Q: What is the target?

A: It is a copper-binding protein from Burkholderiales, possibly just one domain of it. The structures and binding changes discussed here are a computational model's predictions, not observations.

Q: The target's sequence is: MPTAAAAAAATEPARNSLPWAEAEVRRVDAAAGKISLKHGDIKNLDMPPMTMVFQLRDKALLGNLKAGDRVRFTADKVNGSYTVVDIQPLP

The starting design, an 83-residue minibinder, is: SKELESSFIDTFNNASEHIKDILPEAKDEVEKIMKIKDLEEQYKEFKKLVNSKKDKMTKDERETLEKNLAWMERLLKKMKASQ

Co-folded model of the target and the binder:
Amino acid sequence: MPTAAAAAAATEPARNSLPWAEAEVRRVDAAAGKISLKHGDIKNLDMPPMTMVFQLRDKALLGNLKAGDRVRFTADKVNGSYTVVDIQPLP
Amino acid sequence: SKELESSFIDTFNNASEHIKDILPEAKDEVEKIMKIKDLEEQYKEFKKLVNSKKDKMTKDERETLEKNLAWMERLLKKMKASQ
């Protein structure tokens, strides 16, 4: 792992600065660390509403999420892949 | 430009798996398109395939693929503008 300062600058500030998007979970692949989301606008990616499979930055983010759940999430391009940085159930 | 290319490829791979799930009989056609190296040609052939199969899809399935195609086209336009 690079020094904590370098890794933190690359990942943690981006998480805190990323705008929330909303989605419905379509499919969860916990073993692969992937989630299919029918999402609204993702402003930082200029991505319109669509359904896409995302990598999860951390498999632990999945918690108890399942198909049909409504969520809010943040996403970014990490190592060339669309990646969920944070994800939470919507109330 | 590399970020735009990776985004196009991710979107194409997502859409390709989706159409193979919807229409398993289209697997060979999709896999031929996956081998096309020129991204603009790949997009055009994939769009043609999706359009040719619309009658075999539900409204939701068509909408999903059409949105993926629109995003791929937008990415291609950005790549051309950066040349």
């Amino acid at each position: 792992m690079p020094t904590a300062a370098a890794a933190a600058a690359a990942t943690e500030p981006a998480r805190n600065s990323l705008p929330w998007a909303e989605a419905e979970v379509r499919r969860v692949d916990a073993a692969a660390g992937k989630i299919s989301l029918k999402h609204g606008d993702i402003k930082n990616l200029d991505m319109p509403p669509m359904t896409m499979v995302f990598q999860l930055r951390d498999k632990a983010l999945l918690g108890n999420l399942k198909a049909g759940d409504r969520v809010r999430f943040t996403a970014d391009k990490v190592n060339g892949s669309y990646t969920v940085v944070d994800i939470q159930p919507l109330p | 430009s590399k970020e735009l290319e990776s985004s196009f490829i991710d979107t194409f791979n997502n859409a390709s798996e989706h159409i193979k799930d919807i229409l398993p009989e289209a697997k060979d056609e999709v896999e031929k398109i996956m081998k096309i190296k020129d991204l603009e040609e790949q997009y055009k052939e994939f769009k043609k395939l999706v359009n040719s199969k619309k009658d075999k899809m539900t409204k939701d399935e068509r909408e999903t693929l059409e949105k993926n195609l629109a995003w791929m086209e937008r990415l291609l336009k950005k790549m051309k503008a950066s040349q």

Where do they meet?

A: The site spans target strands carrying Arg26, Arg27, Lys38, Met50 through Val53, Lys77 and Tyr82, plus loop residues including Asp46, Met47 and Pro48. The binder faces it with helices 1 and 4.

Q: If the binder had phenylalanine in place of Trp71, in helix 4, would binding suffer?

A: No, it is predicted to improve. Phenylalanine keeps tryptophan's contacts with the target's Met47, Pro48 and Met50, giving up contact with Asp46 and a hydrogen bond to Tyr82. A nonpolar ring suits that patch, though the contacts alone don't explain the gain. This becomes the working design, the basis for the next candidate.

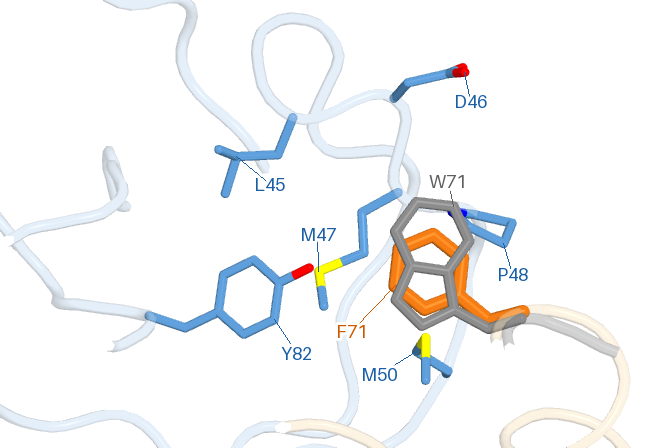
Phenylalanine in place of Trp71 near the target's Met47, Pro48 and Met50, with the old side chain gray, the new one orange and target residues blue. Each close-up shows one of several predicted models, with close polar atoms joined by dashes; only those that persist from model to model count as bonds in the text.

Q: Is glutamate in place of Lys67, also in helix 4, a favourable change?

A: Yes, the prediction is favourable, and it is kept. Lysine only rests against the target's Met50, while glutamate also hydrogen-bonds to Thr51, including its backbone. A hydrogen-bond acceptor seems to suit this strand. Among other shifts, the binder's Asp10 gains a salt bridge to the target's Lys77, while binder Arg74 loses one to target Asp46.

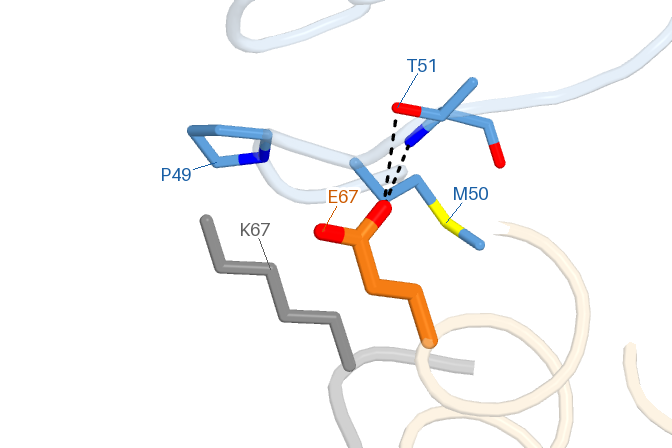
Glutamate in place of Lys67, beside the target's Met50 and Thr51.

Q: Does aspartate in place of Glu67 strengthen binding?

A: Yes, predicted binding strengthens, and aspartate joins the working design. It makes the same contacts with the target's Met50 and Thr51. Its shorter reach may seat the helix better, since the binder's Glu63 gains salt bridges to the target's Arg26 and Lys38, and binder Lys78 pairs with target Asp46.

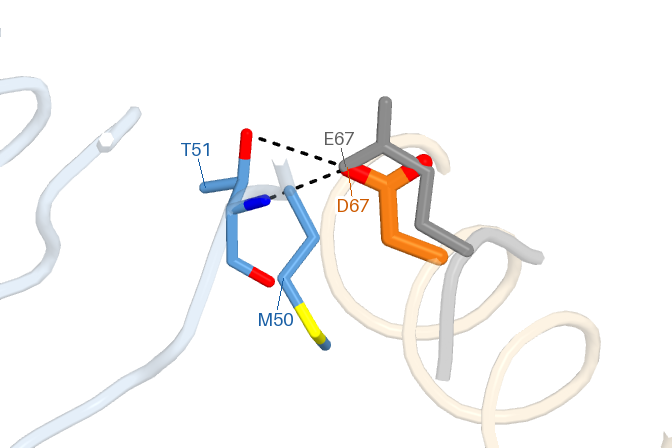
Aspartate in place of Glu67, with the target's Met50 and Thr51.

Q: With methionine in place of His18, in helix 1, would binding suffer?

A: No, it is expected to hold steady. Histidine lies against the target's Val53, which methionine only grazes. The binder's Arg74 regains its salt bridge to the target's Asp46, which might offset a small loss. The working design keeps histidine.

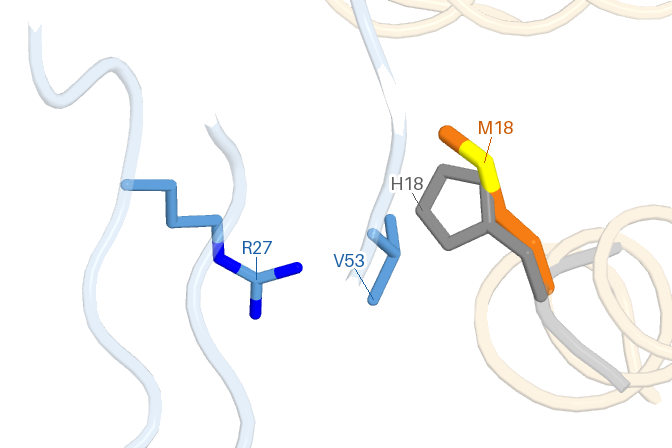
Methionine in place of His18, near the target's Arg27 and Val53.

Q: Is asparagine in place of Phe71 favourable?

A: No, it is predicted to be unfavourable, so phenylalanine stays. Asparagine reaches the target's Pro48 and Met50 but loses Met47, and the binder's Thr11 drops its hydrogen bond to target Tyr82. A small polar amide probably covers this greasy patch less well than a ring.

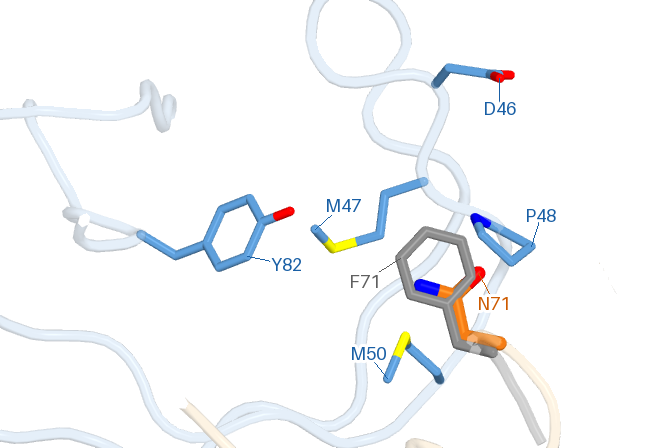
Asparagine in place of Phe71, near the target's Met47, Pro48 and Met50.

Q: Do valine in place of Ile22, in helix 1, and tyrosine in place of Asp67 together strengthen binding?

A: No, predicted binding gets much weaker, and neither is kept. Position 22 only brushes the target's Arg27 either way. Tyrosine leans on the target's Met50 and Thr51 without aspartate's hydrogen bonds, and binder Glu63 loses its salt bridge to target Lys38. That makes tyrosine the likelier cause, but this candidate cannot separate the changes.

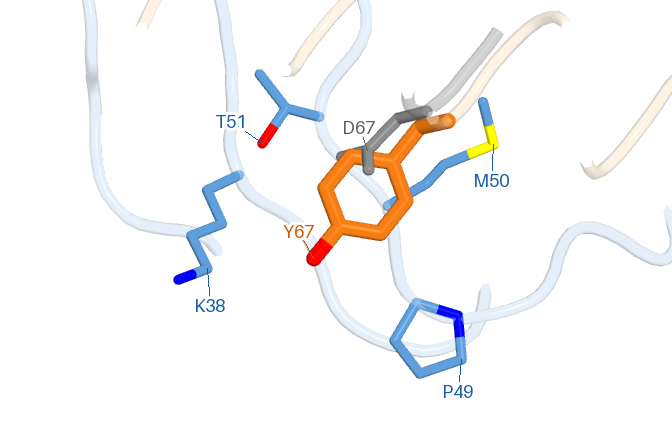
Tyrosine in place of Asp67, with the target's Lys38, Met50 and Thr51.

Q: If helix 1 had methionine in place of Asn14, would binding suffer?

A: Yes, badly, according to the prediction, so asparagine stays. It hydrogen-bonds to the backbone of the target's Val53, whereas methionine settles against the target's Met52, Phe54 and Ser81. An exposed strand backbone offers polar groups, and nonpolar contact apparently cannot replace pairing with them.

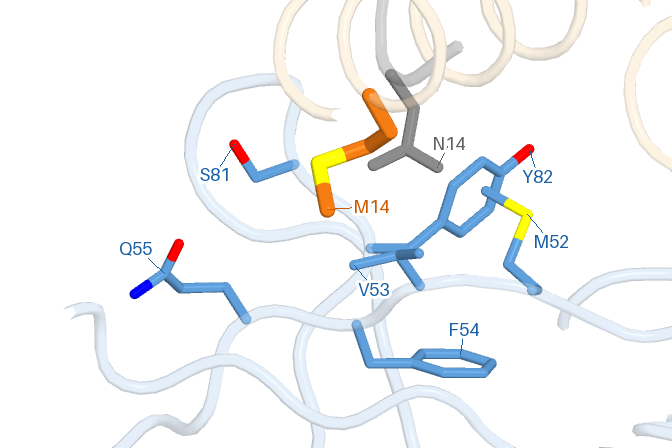
Methionine in place of Asn14, near the target's Met52, Val53, Phe54 and Ser81.

Q: Is glutamine in place of Ser7, early in helix 1, a favourable change?

A: No, the computed effect is unfavourable, and serine remains. Serine only skims the target's Lys77 and Tyr82. Glutamine reaches the backbone of the target's Leu45 and Asp46 and hydrogen-bonds there, but binder Lys78 loses its salt bridge to Asp46. The longer side chain may disturb the fit against this loop.

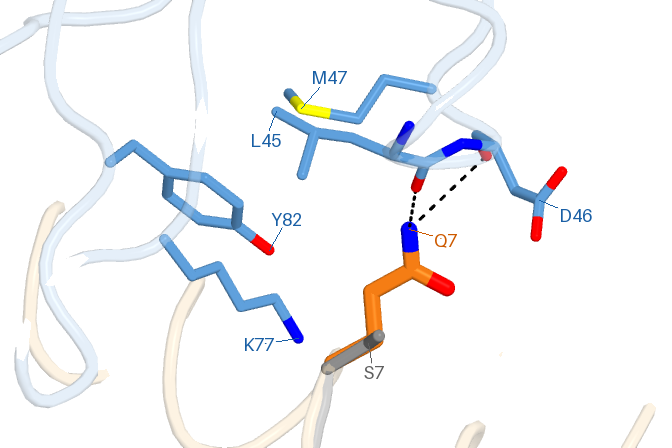
Glutamine in place of Ser7, near the target's Leu45, Asp46, Lys77 and Tyr82.

Q: Does glutamate in place of Asp10, in the same helix, strengthen binding?

A: No, modelled binding weakens, so aspartate stays. It sits against the target's Lys77, Gly80 and Tyr82, forming a salt bridge with the lysine. Glutamate trades that bridge for contact with the target's Ser81 and a hydrogen bond to Tyr82's backbone, while binder Thr11 loses its bond to Tyr82. The extra length seems to misplace the charge.

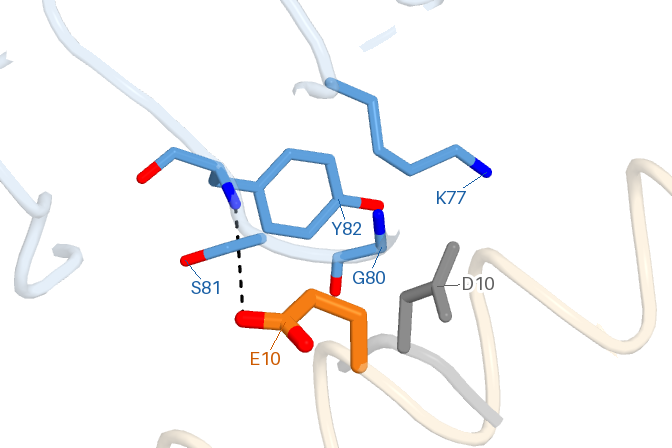
Glutamate in place of Asp10, with the target's Lys77, Gly80, Ser81 and Tyr82.

Q: With leucine in place of Asp21, further along helix 1, would binding suffer?

A: Yes, it is predicted to suffer, and the change is dropped. Aspartate forms a salt bridge with the target's Lys34, while uncharged leucine merely brushes the target's Asp29. Losing the charge pair probably accounts for the decline.

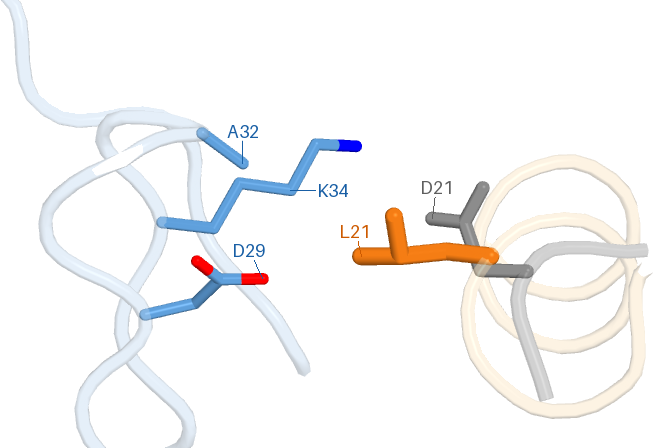
Leucine in place of Asp21, near the target's Asp29 and Lys34.

Q: Is arginine in place of Asp67 favourable?

A: No, it is predicted to be highly unfavourable, so aspartate remains. Aspartate touches the target's Met50 and hydrogen-bonds to Thr51, but with arginine no reliable binding arrangement emerges, leaving its contacts unknown. A long, positive hydrogen-bond donor plausibly fits poorly where a short acceptor works.

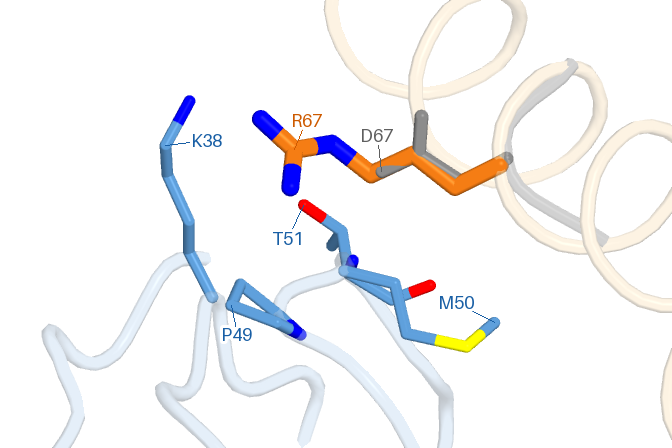
Arginine in place of Asp67, overlaid on the working design's pose beside the target's Lys38, Met50 and Thr51.

Q: Does aspartate in place of Glu61, in helix 4, strengthen binding?

A: Yes, computed binding strengthens, and the change is carried forward. Both acids form a salt bridge with the target's Arg27, so the contacts don't explain the difference. A shorter side chain may have less freedom to lose on pairing.

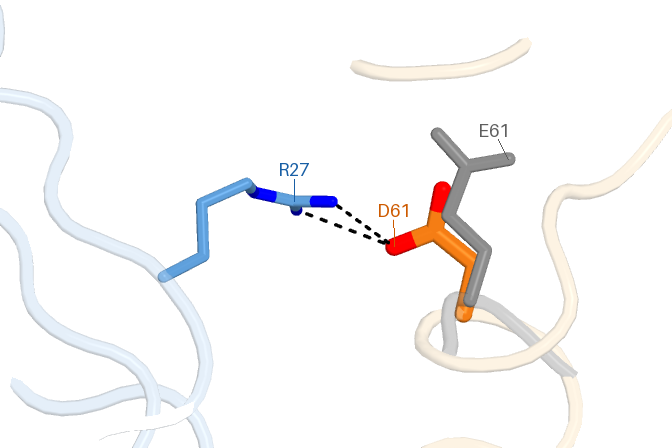
Aspartate in place of Glu61, beside the target's Arg27.

Q: With glycine in place of Asp38, in a binder loop, and isoleucine in place of Thr64, in helix 4, would binding suffer?

A: No, it is expected to improve, and both enter the working design. Binder position 38 has no lasting target contact either way. Threonine touches the target's Thr51, and isoleucine extends that nonpolar contact to Val53. Binder Glu63 gains a hydrogen bond to Thr51, while binder Asp67 keeps only its backbone bond to that residue and binder Asn68 loses its own. Better packing is plausible, but neither change can be credited alone.

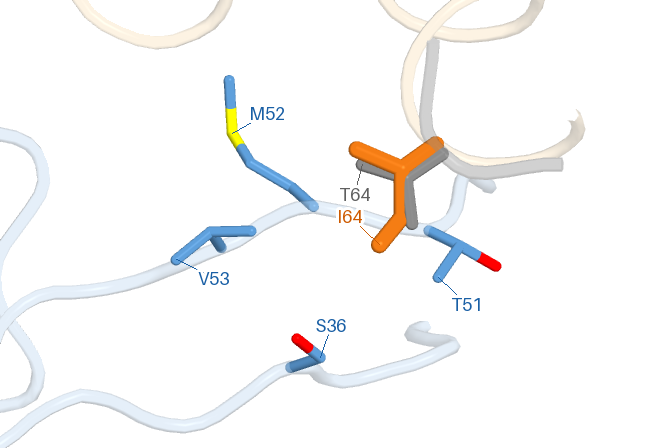
Isoleucine in place of Thr64, near the target's Thr51 and Val53.

Q: Is tryptophan in place of Ser7 a favourable change?

A: No, the prediction is strongly unfavourable, and serine stays. Tryptophan presses against the target's Leu45, Lys77 and Tyr82, where serine makes only glancing contact. As with glutamine, more contact brings a poorer result, suggesting there is little room here.

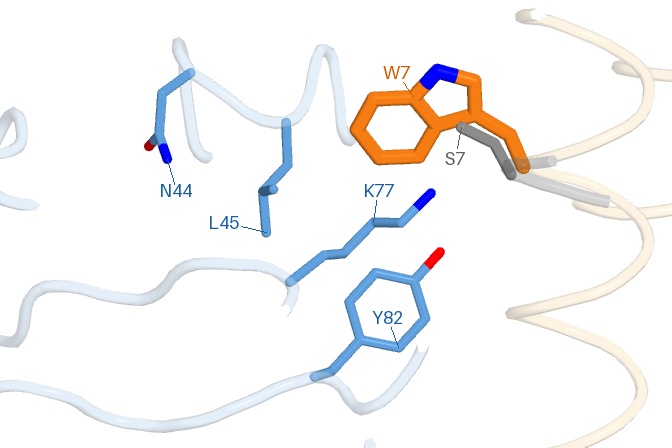
Tryptophan in place of Ser7, among the target's Leu45, Lys77 and Tyr82.

Q: Does isoleucine in place of Arg74, in helix 4, strengthen binding?

A: No, predicted binding stays about the same, and arginine is retained. It forms a salt bridge with the target's Asp46 and touches Pro48, while isoleucine makes no persistent contact. That bridge appears to add little, perhaps because binder Lys78 also pairs with Asp46.

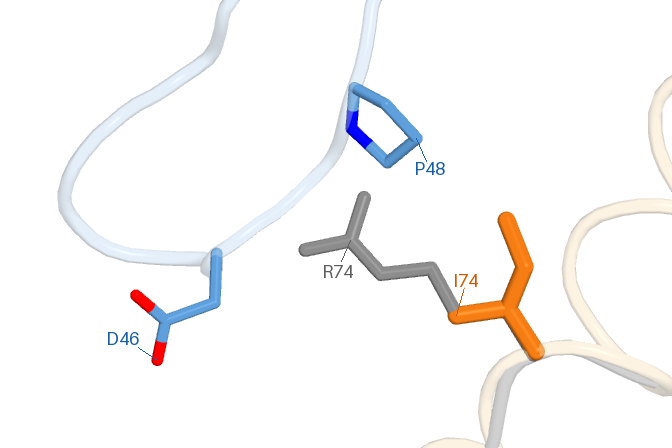
Isoleucine in place of Arg74, near the target's Asp46 and Pro48.

Q: With glutamate in place of Arg74, would binding suffer?

A: No, it holds steady in the prediction, and the working design is unchanged. Glutamate also gives up arginine's contacts with the target's Asp46 and Pro48. Tolerating even a reversed charge suggests that this side chain can point away into solvent.

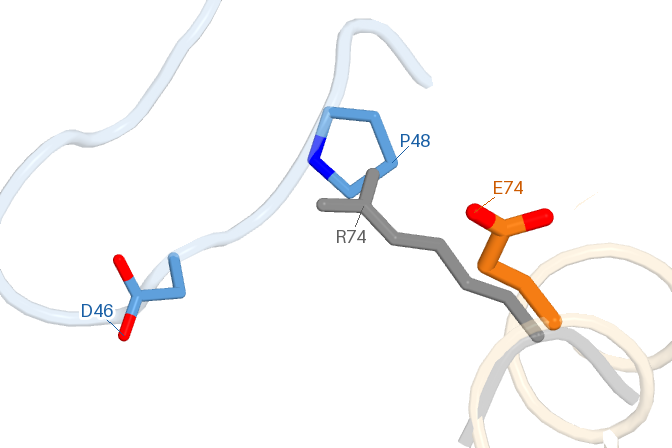
Glutamate in place of Arg74, near the target's Asp46 and Pro48.

Q: Is tryptophan in place of Phe71 favourable in the current working design?

A: It is predicted to be neutral, so phenylalanine stays. Tryptophan keeps the target's Pro48 and Met50 and exchanges Met47 for Asp46, while binder Thr11 loses its hydrogen bond to target Tyr82. Either ring seems adequate now, so phenylalanine's earlier advantage may depend on the surrounding residues.

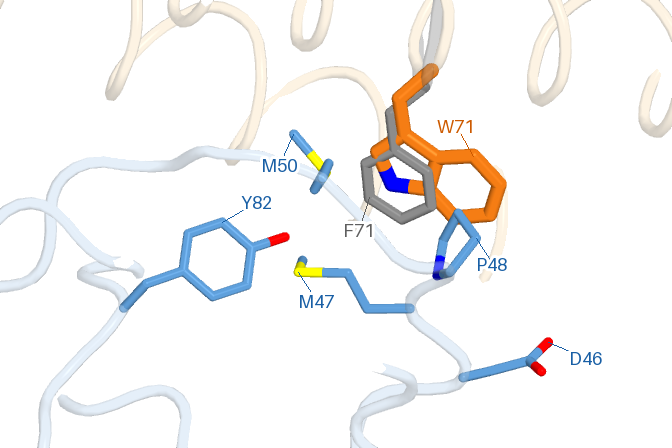
Tryptophan in place of Phe71, with the target's Asp46, Met47, Pro48 and Met50.

Q: Does tyrosine in place of Asp61 strengthen binding?

A: No, modelled binding is far weaker, and aspartate is kept. Tyrosine lies against the target's Arg27 and hydrogen-bonds to it, but cannot form aspartate's salt bridge. The arginine apparently prefers a compact negative partner to a bulky neutral one.

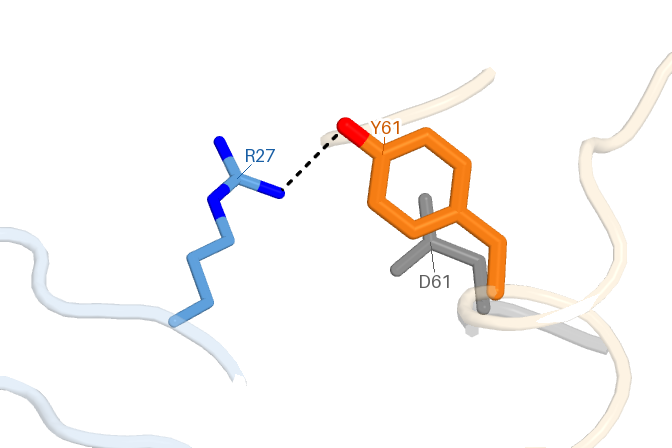
Tyrosine in place of Asp61, beside the target's Arg27.

Q: With glutamate in place of Asp67, would binding now suffer?

A: Yes, it is expected to suffer, so aspartate stays. Both touch the target's Met50 and bond to Thr51's backbone, and glutamate adds a further hydrogen bond to Thr51. The contacts don't explain the decline, but it agrees with the earlier preference for the shorter acid.

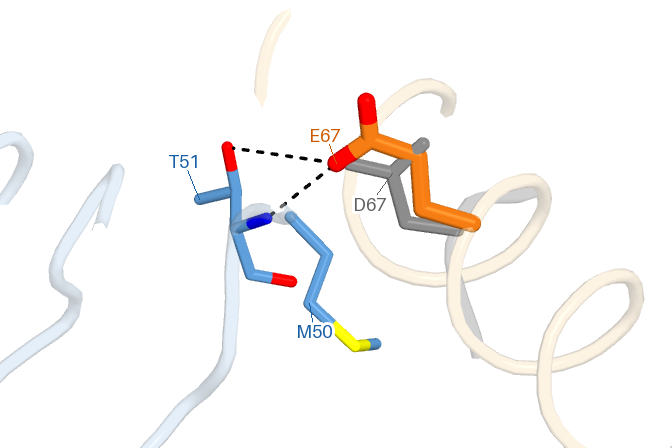
Glutamate in place of Asp67, with the target's Met50 and Thr51.

Q: Which design comes out best overall?

A: The working design, with glycine in place of Asp38, aspartate in place of Glu61, isoleucine in place of Thr64, aspartate in place of Lys67 and phenylalanine in place of Trp71. It is predicted to bind far better than the starting design, with a confidently modelled interface.

Its sequence is: SKELESSFIDTFNNASEHIKDILPEAKDEVEKIMKIKGLEEQYKEFKKLVNSKKDKMTKDDREILEDNLAFMERLLKKMKASQ

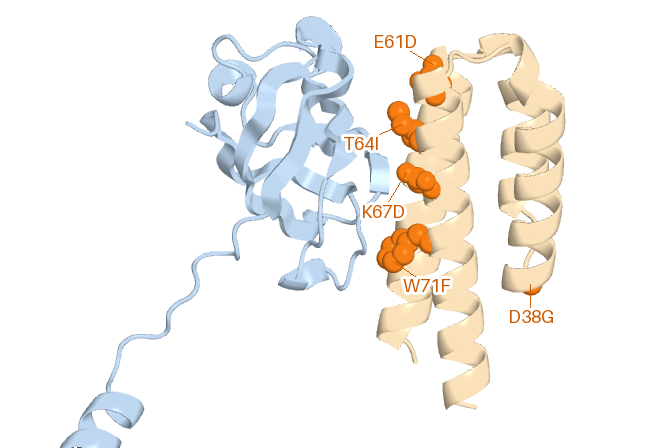
The final complex, with the target pale blue, the binder pale orange and side chains that differ from the start shown as orange spheres.

Q: What does this target want from a binder?

A: The predictions favour short acids at binder position 61, facing the target's Arg27, at 67, facing the backbone of Thr51, and at 10, facing Lys77. They also favour keeping binder Asp21 for the target's Lys34, and binder Asn14 for the backbone of Val53. The binder's Asp60 and Glu63 add charge pairs with the target's Arg26, and Glu63 with Lys38 too, though neither is tested directly.

The target's Met47, Pro48 and Met50 patch is best served by an aromatic ring at binder position 71. Isoleucine at 64 appears to suit the target's Thr51 and Val53, although it arrives with another change. Binder position 7 does best small, while 18 and 74 tolerate the replacements tried.

The predictions argue against lengthening the acids at 10, 61 and 67, putting a positive charge at 67, adding bulk at 7 or placing a small polar residue at 71. They also discourage trading a well-placed salt bridge or backbone hydrogen bond at 14, 21 or 61 for a larger, greasier side chain.